The target was a phosphatase from the Rhizobium/Agrobacterium group of bacteria, and its sequence here may represent just one domain. The site was a surface of short helices and glycine-rich loops, where exposed backbone and hydrophobic side chains lay among several arginines. The binder was a 71-residue miniprotein that met this surface with two helices and their adjoining loops. All structures and outcomes described here were predictions from a model, and none was checked by experiment.

Target sequence: MRHDIRAPETFRRYCLPSRPRGCPLKTYVIGDVHGRADLLKALPSHIEENDPNGCGYRVIFLGDIIDRGPDSMKAMEMVVRELNQNPESRLILGNHEEFMLLFLDRPDKREIVFDHWMRNGGLAAAASYGLNVGGRYGRIEEAHESLLELLHRRQNHIDAMRRAASLINDGANVFVHAGLRPGVPFEQQTTKDLRTIRSGFLDNDFDFGAMVVHGHTVTSSGLPEIRRSRIALDTGAGAGGCLSMMMVDDDGARTFFQSGSAREVVKVELSQRPDEP

Starting binder, the first reference: MEEFKLTKEDVEKFLELQAKYGGIEEELDLDEEDEDDTEEIKKEKRYYNEMFDIIMARMRGEKYVRRKRRR

In silico complex, binder last:
Amino acid sequence: MRHDIRAPETFRRYCLPSRPRGCPLKTYVIGDVHGRADLLKALPSHIEENDPNGCGYRVIFLGDIIDRGPDSMKAMEMVVRELNQNPESRLILGNHEEFMLLFLDRPDKREIVFDHWMRNGGLAAAASYGLNVGGRYGRIEEAHESLLELLHRRQNHIDAMRRAASLINDGANVFVHAGLRPGVPFEQQTTKDLRTIRSGFLDNDFDFGAMVVHGHTVTSSGLPEIRRSRIALDTGAGAGGCLSMMMVDDDGARTFFQSGSAREVVKVELSQRPDEP
Amino acid sequence: MEEFKLTKEDVEKFLELQAKYGGIEEELDLDEEDEDDTEEIKKEKRYYNEMFDIIMARMRGEKYVRRKRRR
């Protein structure tokens, strides 16, 4: 039975203490965002319009919310709002969020981590959180201290990243940032592989017993790609491409959408052959 | 030798370009140009790489002095 609860604003959701019998949760899966808050902004209305019966939904973000694009802070704020408004929604930690957490948590490695992170699009993220990227500092540690202070002003973002999952298995699908090491049980997968694997996973037709839904490696087509054992949802939003979203219906059917501008979400039809690795 | 002057406009342009070029070759060969790049893209990549070096030098409290590009 659906409860009639006044909903707050953007990323509106129902409070879901119990769902009606025979009304399974729809799952929306969002690929790498990379600071494209403009593209992410288009998705909440689309999701709400596709739940007219109030059965509820969840959103799974595949990670890499931050870096490269123009507004990591705002993109992450949108993610946090969805996580707070819908207890079924999840964030999977990408390697870019891991850079930020390592910067926060590893003072013994902070300089090496900062350099690597900044080379990988982190200056755009730091700027979005308020760092004076063009500023002169007396020592690198002054830049570190400034960024630490700015990030701690957004403790809710830090807390969401700390609570993020490394892998979500719902039986039919496994959701992960990068992929899985073939031949390794889910519970023995390393976080390094879960967040960074490319070779060995992408070029392998291993049967994991579930469809592996992942980001991290940008599709060459600019569209989501379906293979025998995996679905790739990173369509290059951070590099000027579209932001992709997959919806999994209660029958297990998959529908794909892209946001390519500030105002419209389009359904996309995939022409890739699922039997290729 | 005079320090390179980084303008506000340079920082803004750099941040736009980081969407294109931040992490393209995440691991190693940041200065290597792709044979298929147009001359305009090659110029843009060189500008991006130089601005990155200038920004990071300023964060370290160092002066950036222009050097010959490797090519």

The first round combined Glu26Met and Arg60Met. In the binder, the loop residue Glu26 had formed a salt bridge with target Arg68 and rested against Asn120, while Arg60, on the second helix, had lain against target Ile140. The double mutant was far less likely to bind, by the model, and was dropped. It had no reliable pose from which to read new contacts. Each mutation removed a charge, but their effects could not be separated.

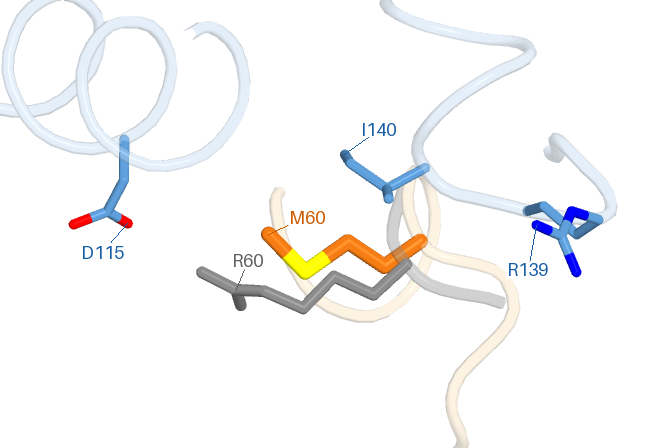
Arg60Met near target Asp115, Arg139 and Ile140, with the old side chain in gray, the new one in orange and target residues in blue. The close-ups each come from a single predicted structure, whose polar contacts are dashed; the text follows the consensus of the predictions, so the two can differ.

The second round paired Gln18Glu with Glu26Leu. Gln18, on the first helix, had hydrogen-bonded to the backbone of target Met118, Leu123 and Ala124 and touched Gly121 and Leu123; Glu26 still held its salt bridge to Arg68. Predicted binding was stronger, and this design became the reference. Glu18 kept the hydrogen bonds to Leu123 and Ala124 and nestled against Gly121 and Ala124, whereas Leu26 only grazed target His116, Arg119 and Asn120. Leu123 and Ala124 lay near the start of a helix, where free backbone NH groups typically welcome a carboxylate. That may explain the gain, although neither mutation was tried alone. The salt bridge at position 26 appeared dispensable, casting suspicion on Arg60Met in the first round.

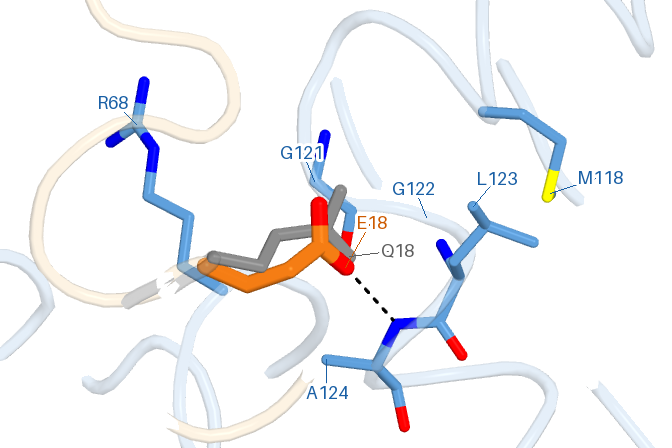
Gln18Glu among target Arg68, Met118, Gly121, Leu123 and Ala124.

Round three introduced Met59Phe on the second helix. Met59 had sat among target Phe114, Val133, Tyr137 and Ala143, its backbone hydrogen-bonded to that of Ile140. Predicted binding was essentially unchanged, and the reference stood. Phe59 preserved these contacts and also reached Leu123 and Leu131, but binder Val11 left target Gly134, and binder Arg60 lost a salt bridge it made with target Asp115 in the reference. The hydrophobic pocket seemed to have room for a ring without rewarding it.

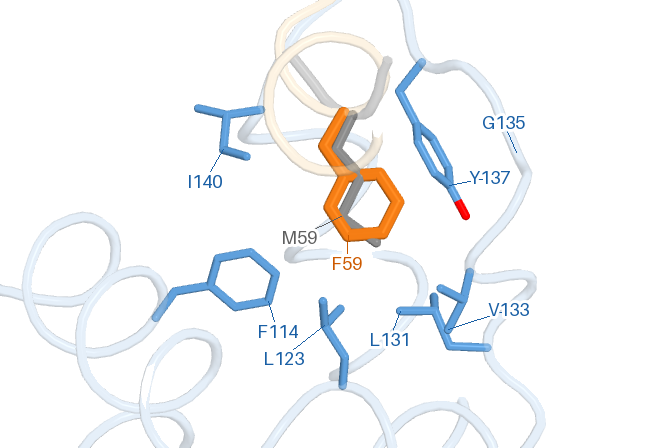
Met59Phe surrounded by target Phe114, Leu123, Leu131, Val133, Tyr137 and Ile140.

In round four, Arg58Glu was combined with Glu62Asp. Arg58, on the second helix, had lain along target Arg136 despite their like charges and hydrogen-bonded to the backbone of Gly134 and Tyr137. Glu62, in the following loop, had shared a backbone hydrogen bond with Arg136. The pair was predicted to destabilize the complex severely and was discarded. Glu58 formed a salt bridge with Arg136 but lost the hydrogen bonds, and Asp62 scarcely reached the target. Binder Glu3 lost its own salt bridge to Arg136, binder Val11 left Gly134, and binder Met59 shifted from Val133 to Gly134. The new ion pair may have come at the expense of the fit along this loop, though either mutation could have been responsible.

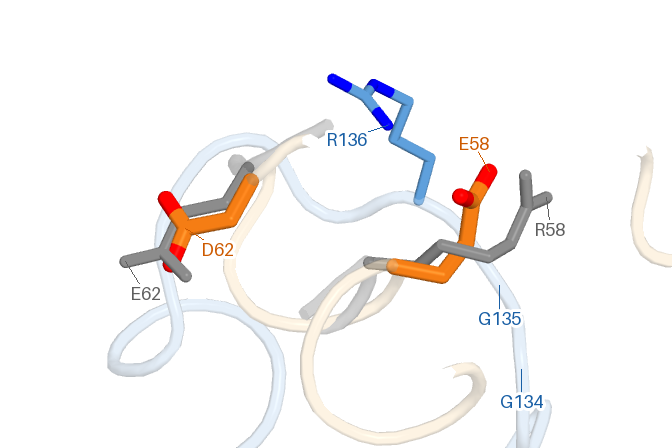
Arg58Glu and Glu62Asp beside target Gly134, Gly135 and Arg136.

Round five brought Phe14Glu and Gly22Ala. Phe14, on the first helix, had covered target Leu123, and Gly22, in the loop beyond, had hydrogen-bonded through its backbone to target Arg68. The variant was predicted to bind more weakly and was set aside. Ala22 retained the hydrogen bond, but Glu14 hardly met Leu123. Binder Leu15 and Glu18 closed on that leucine and Leu15 reached Val133, while binder Phe52, Ile55 and Glu62 lost their holds on Leu123, Val133 and Arg136, respectively. A charge beside a hydrophobic patch was the likelier cause, although a cost from replacing the flexible glycine could not be excluded.

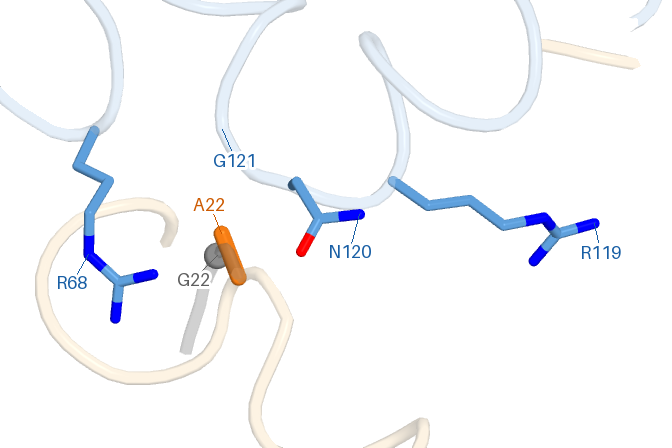
Gly22Ala near target Arg68, Arg119, Asn120 and Gly121.

Round six tried Ile24Ala, at a loop position with no lasting contact with the target. The model predicted similar binding, so the reference was kept. Ala24 also stayed clear of the target, suggesting that the larger side chain had contributed little.

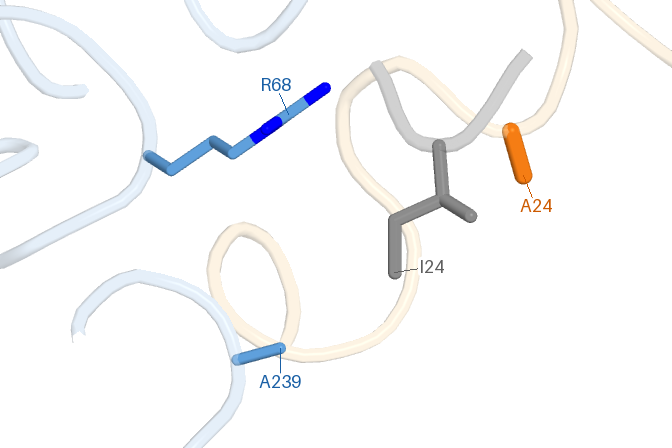
Ile24Ala with target Arg68 and Ala239.

The mutation in round seven was Val11Phe, on the first helix, where valine had rested against target Gly134. Predicted binding was much weaker, and valine was retained. Phe11 touched both Val133 and Gly134, but binder Leu6 lost Gly134, Leu15 lost Ala127, and Glu18 lost its hydrogen bond to Leu123. A glycine lets a partner approach closely, and the bulky ring probably wedged the first helix away from its seat.

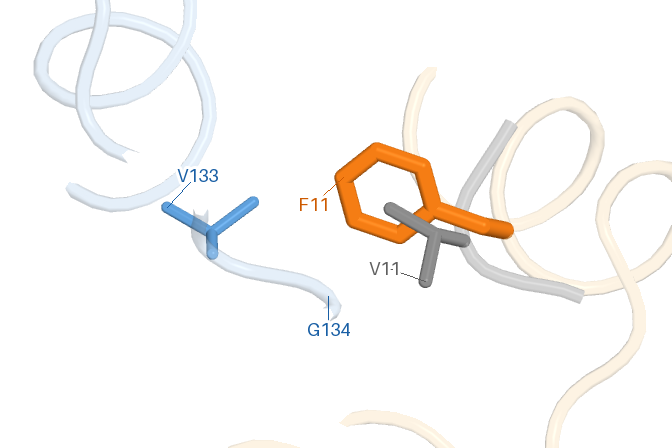
Val11Phe against target Val133 and Gly134.

Round eight joined Leu26Asp to Met59Phe. Leu26 had merely brushed target His116, Arg119 and Asn120, and Met59 had occupied the pocket by Phe114 and Tyr137. The variant was about as likely to bind as the reference, by the model, and was not adopted. Asp26 only skimmed Asn120. Phe59 added packing with Leu123, Leu131 and Ile140, while binder Val11 again lost Gly134. Position 26 was apparently too peripheral for its charge to matter much.

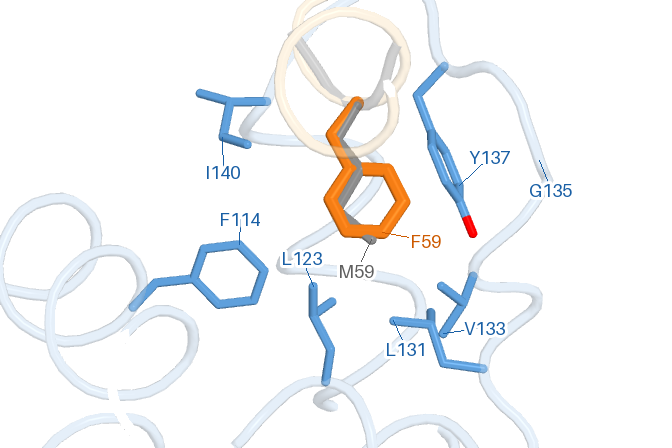
Met59Phe, made alongside Leu26Asp, among target Phe114, Leu123, Leu131, Tyr137 and Ile140.

Ala19Asn followed in round nine. In the reference, Ala19 of the first helix had made only glancing contact with target Arg68, Gly238 and Ala239. The mutation was predicted neither to stabilize nor to destabilize the complex appreciably, and alanine stayed. Asn19 formed backbone hydrogen bonds with Arg68 and Gly240 and touched Gly69, and binder Leu15 gained Val133. Such polar contacts may only have repaid the cost of displacing water.

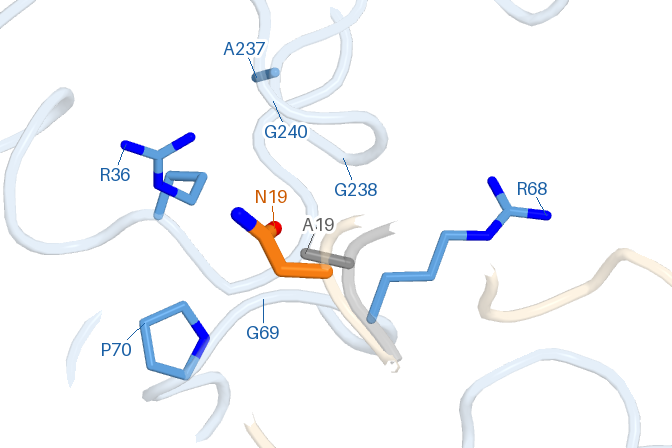
Ala19Asn near target Arg68, Gly69, Gly238 and Gly240.

Round ten made Ile24Val, shortening a loop side chain that had no persistent partner on the target. Predicted binding held steady, as did the reference. Val24 found no partner either, and although binder Leu15 picked up Val133, the result agreed with position 24 lying outside the interface.

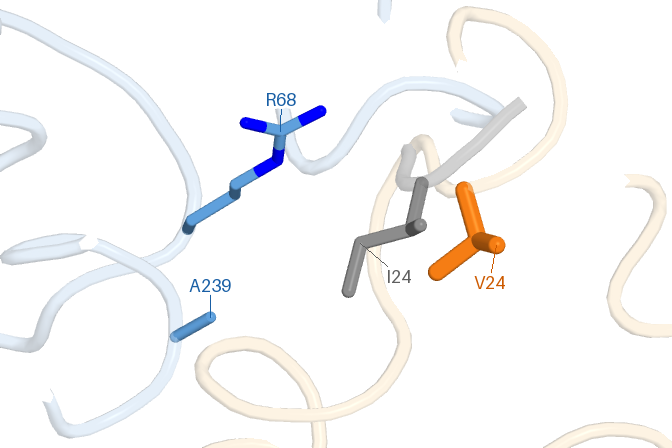
Ile24Val with target Arg68 and Ala239.

Round eleven examined Arg60Trp alone. Arg60 had formed a salt bridge with target Asp115 and leaned on Ile140, with the like-charged Arg119 nearby. The mutant was predicted to bind far worse and was abandoned. The model could not place it with confidence, as had happened with the variant carrying Arg60Met. This position probably needed a long, charged side chain rather than a hydrophobic one. The salt bridge alone was an incomplete explanation, since Met59Phe had lost it without penalty.

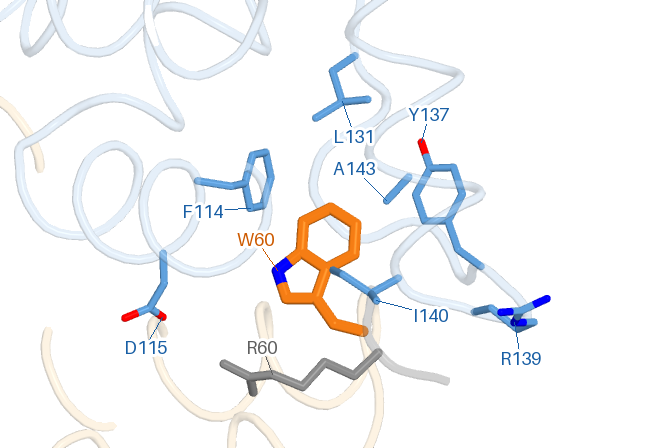
Arg60Trp near target Phe114, Asp115, Arg139 and Ile140.

In round twelve the mutation was Leu30Arg, in the loop between the helices. Leu30 had touched target Arg119 in the starting design but had no consistent contact in the reference. This change was predicted to stabilize the complex greatly, and the variant became the new reference. Arg30 lay close to Arg119, a pairing of like charges that did not explain the gain. It may instead have helped by removing an exposed hydrophobic group or steadying the binder's very acidic loop.

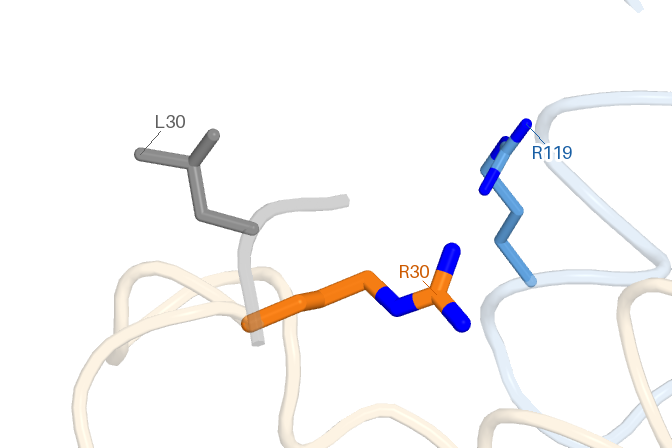
Leu30Arg near target Arg119, with the old binder laid onto the new pose.

Round thirteen tested Arg58Asn. As before, Arg58 had stacked on target Arg136 and hydrogen-bonded to the backbone of Gly134 and Tyr137. The variant was predicted to bind about as tightly as the reference and was not carried forward. Asn58 touched and hydrogen-bonded to Arg136 and kept the backbone bond to Tyr137, though not that to Gly134. Binder Glu3 lost Arg136, and binder Leu15 replaced Ile55 against Val133. A positive charge at position 58 thus seemed unnecessary, and the drop in round four more plausibly reflected the negative charge, the lost Tyr137 bond or Glu62Asp.

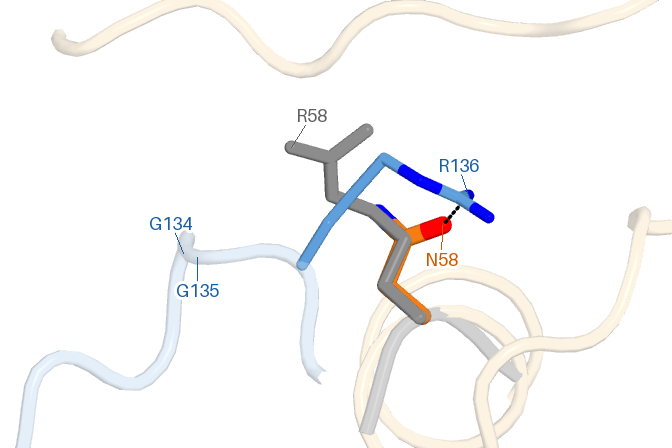
Arg58Asn beside target Gly134, Gly135 and Arg136.

Round fourteen returned to Leu26Asp with Met59Phe, now in the presence of Arg30. Leu26 had no stable contact here, and Met59 had touched target Phe114, Leu123, Val133, Tyr137 and Ala143. Predicted binding was neither stronger nor weaker, and the reference remained. Asp26 stayed free of the target, and Phe59 added Leu131 while binder Met56 lost Leu123, suggesting that packing was merely redistributed.

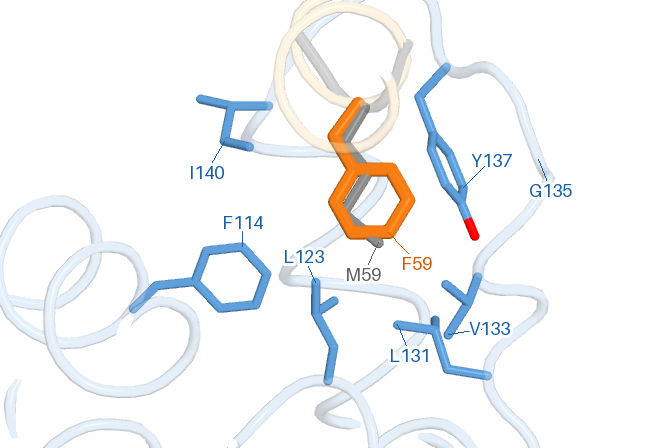
Met59Phe, made with Leu26Asp in the Arg30 binder, among target Phe114, Leu123, Leu131, Val133 and Tyr137.

Round fifteen revisited Ile24Val, with Ile24 still lacking any regular contact with the target. By the model, the likelihood of binding was much the same, and isoleucine was kept. Val24 was equally detached, which probably explained the indifference.

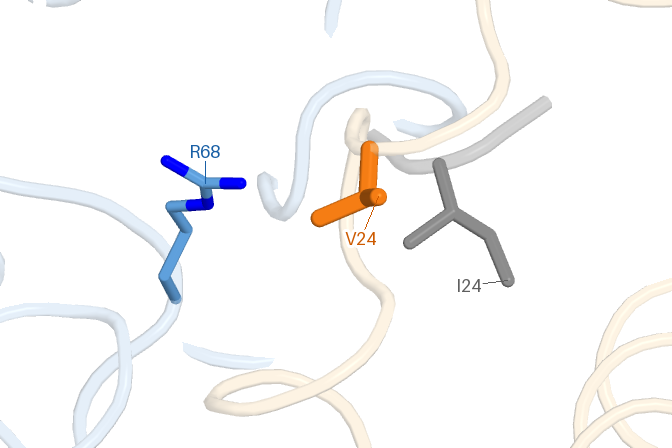
Ile24Val with target Arg68.

Round sixteen combined Ile24Val and Met59Phe, the former replacing a residue away from the target and the latter one seated in its hydrophobic pocket. The variant was predicted to bind about equally well and did not displace the reference. Val24 remained unengaged, and Phe59 again reached target Leu131 as binder Met56 lost Leu123. Two individually neutral changes apparently had nothing to offer each other.

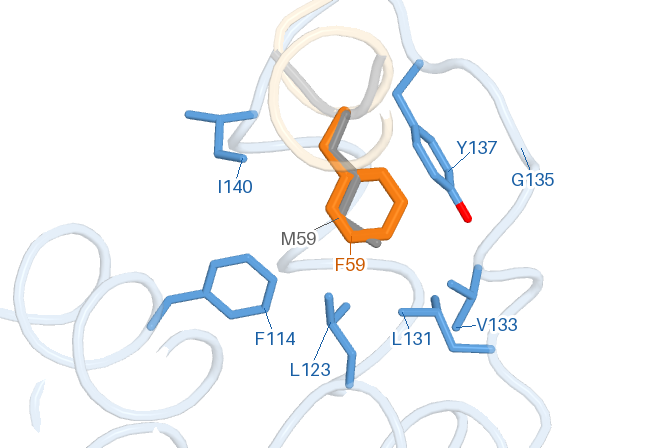
Met59Phe, made with Ile24Val, among target Phe114, Leu123, Leu131, Val133 and Tyr137.

The best design was therefore that of round twelve, carrying Gln18Glu, Glu26Leu and Leu30Arg. It had a confidently modelled interface and was predicted to bind far more tightly than the starting binder.

Final binder: MEEFKLTKEDVEKFLELEAKYGGIELELDRDEEDEDDTEEIKKEKRYYNEMFDIIMARMRGEKYVRRKRRR

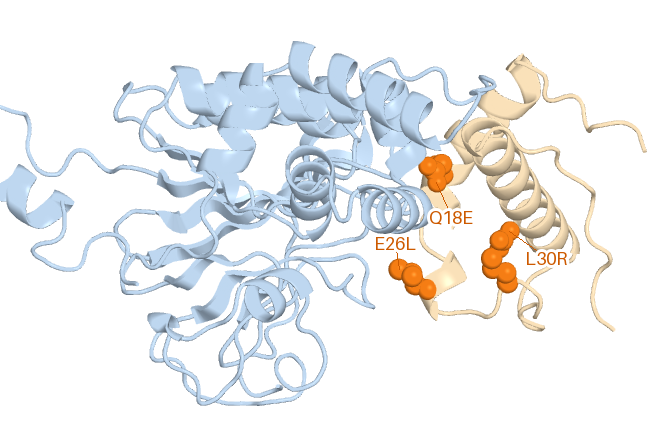
The final complex, with the target in pale blue, the binder in pale orange and side chains that differ from the start as orange spheres.

Overall, the predictions favored a hydrophobic core bordered by hydrogen bonds to the target's backbone. Binder Phe14, Phe52, Ile55, Met56 and Met59 covered the patch around target Phe114, Met118, Leu123 and Val133, with methionine or phenylalanine serving equally at position 59. At the border, the model favored glutamate at 18 facing the backbone of Leu123 and Ala124 (a gain seen together with Leu26), arginine at 60 beside Ile140, and arginine over leucine at 30 for reasons that remained unclear. Position 58 accepted arginine or asparagine, and positions 19, 24 and 26 were tolerant. The predictions argued against bulk at 11 and a hydrophobic replacement at 60 and, less certainly because they were tried only in pairs, against acidic side chains at 14 and 58.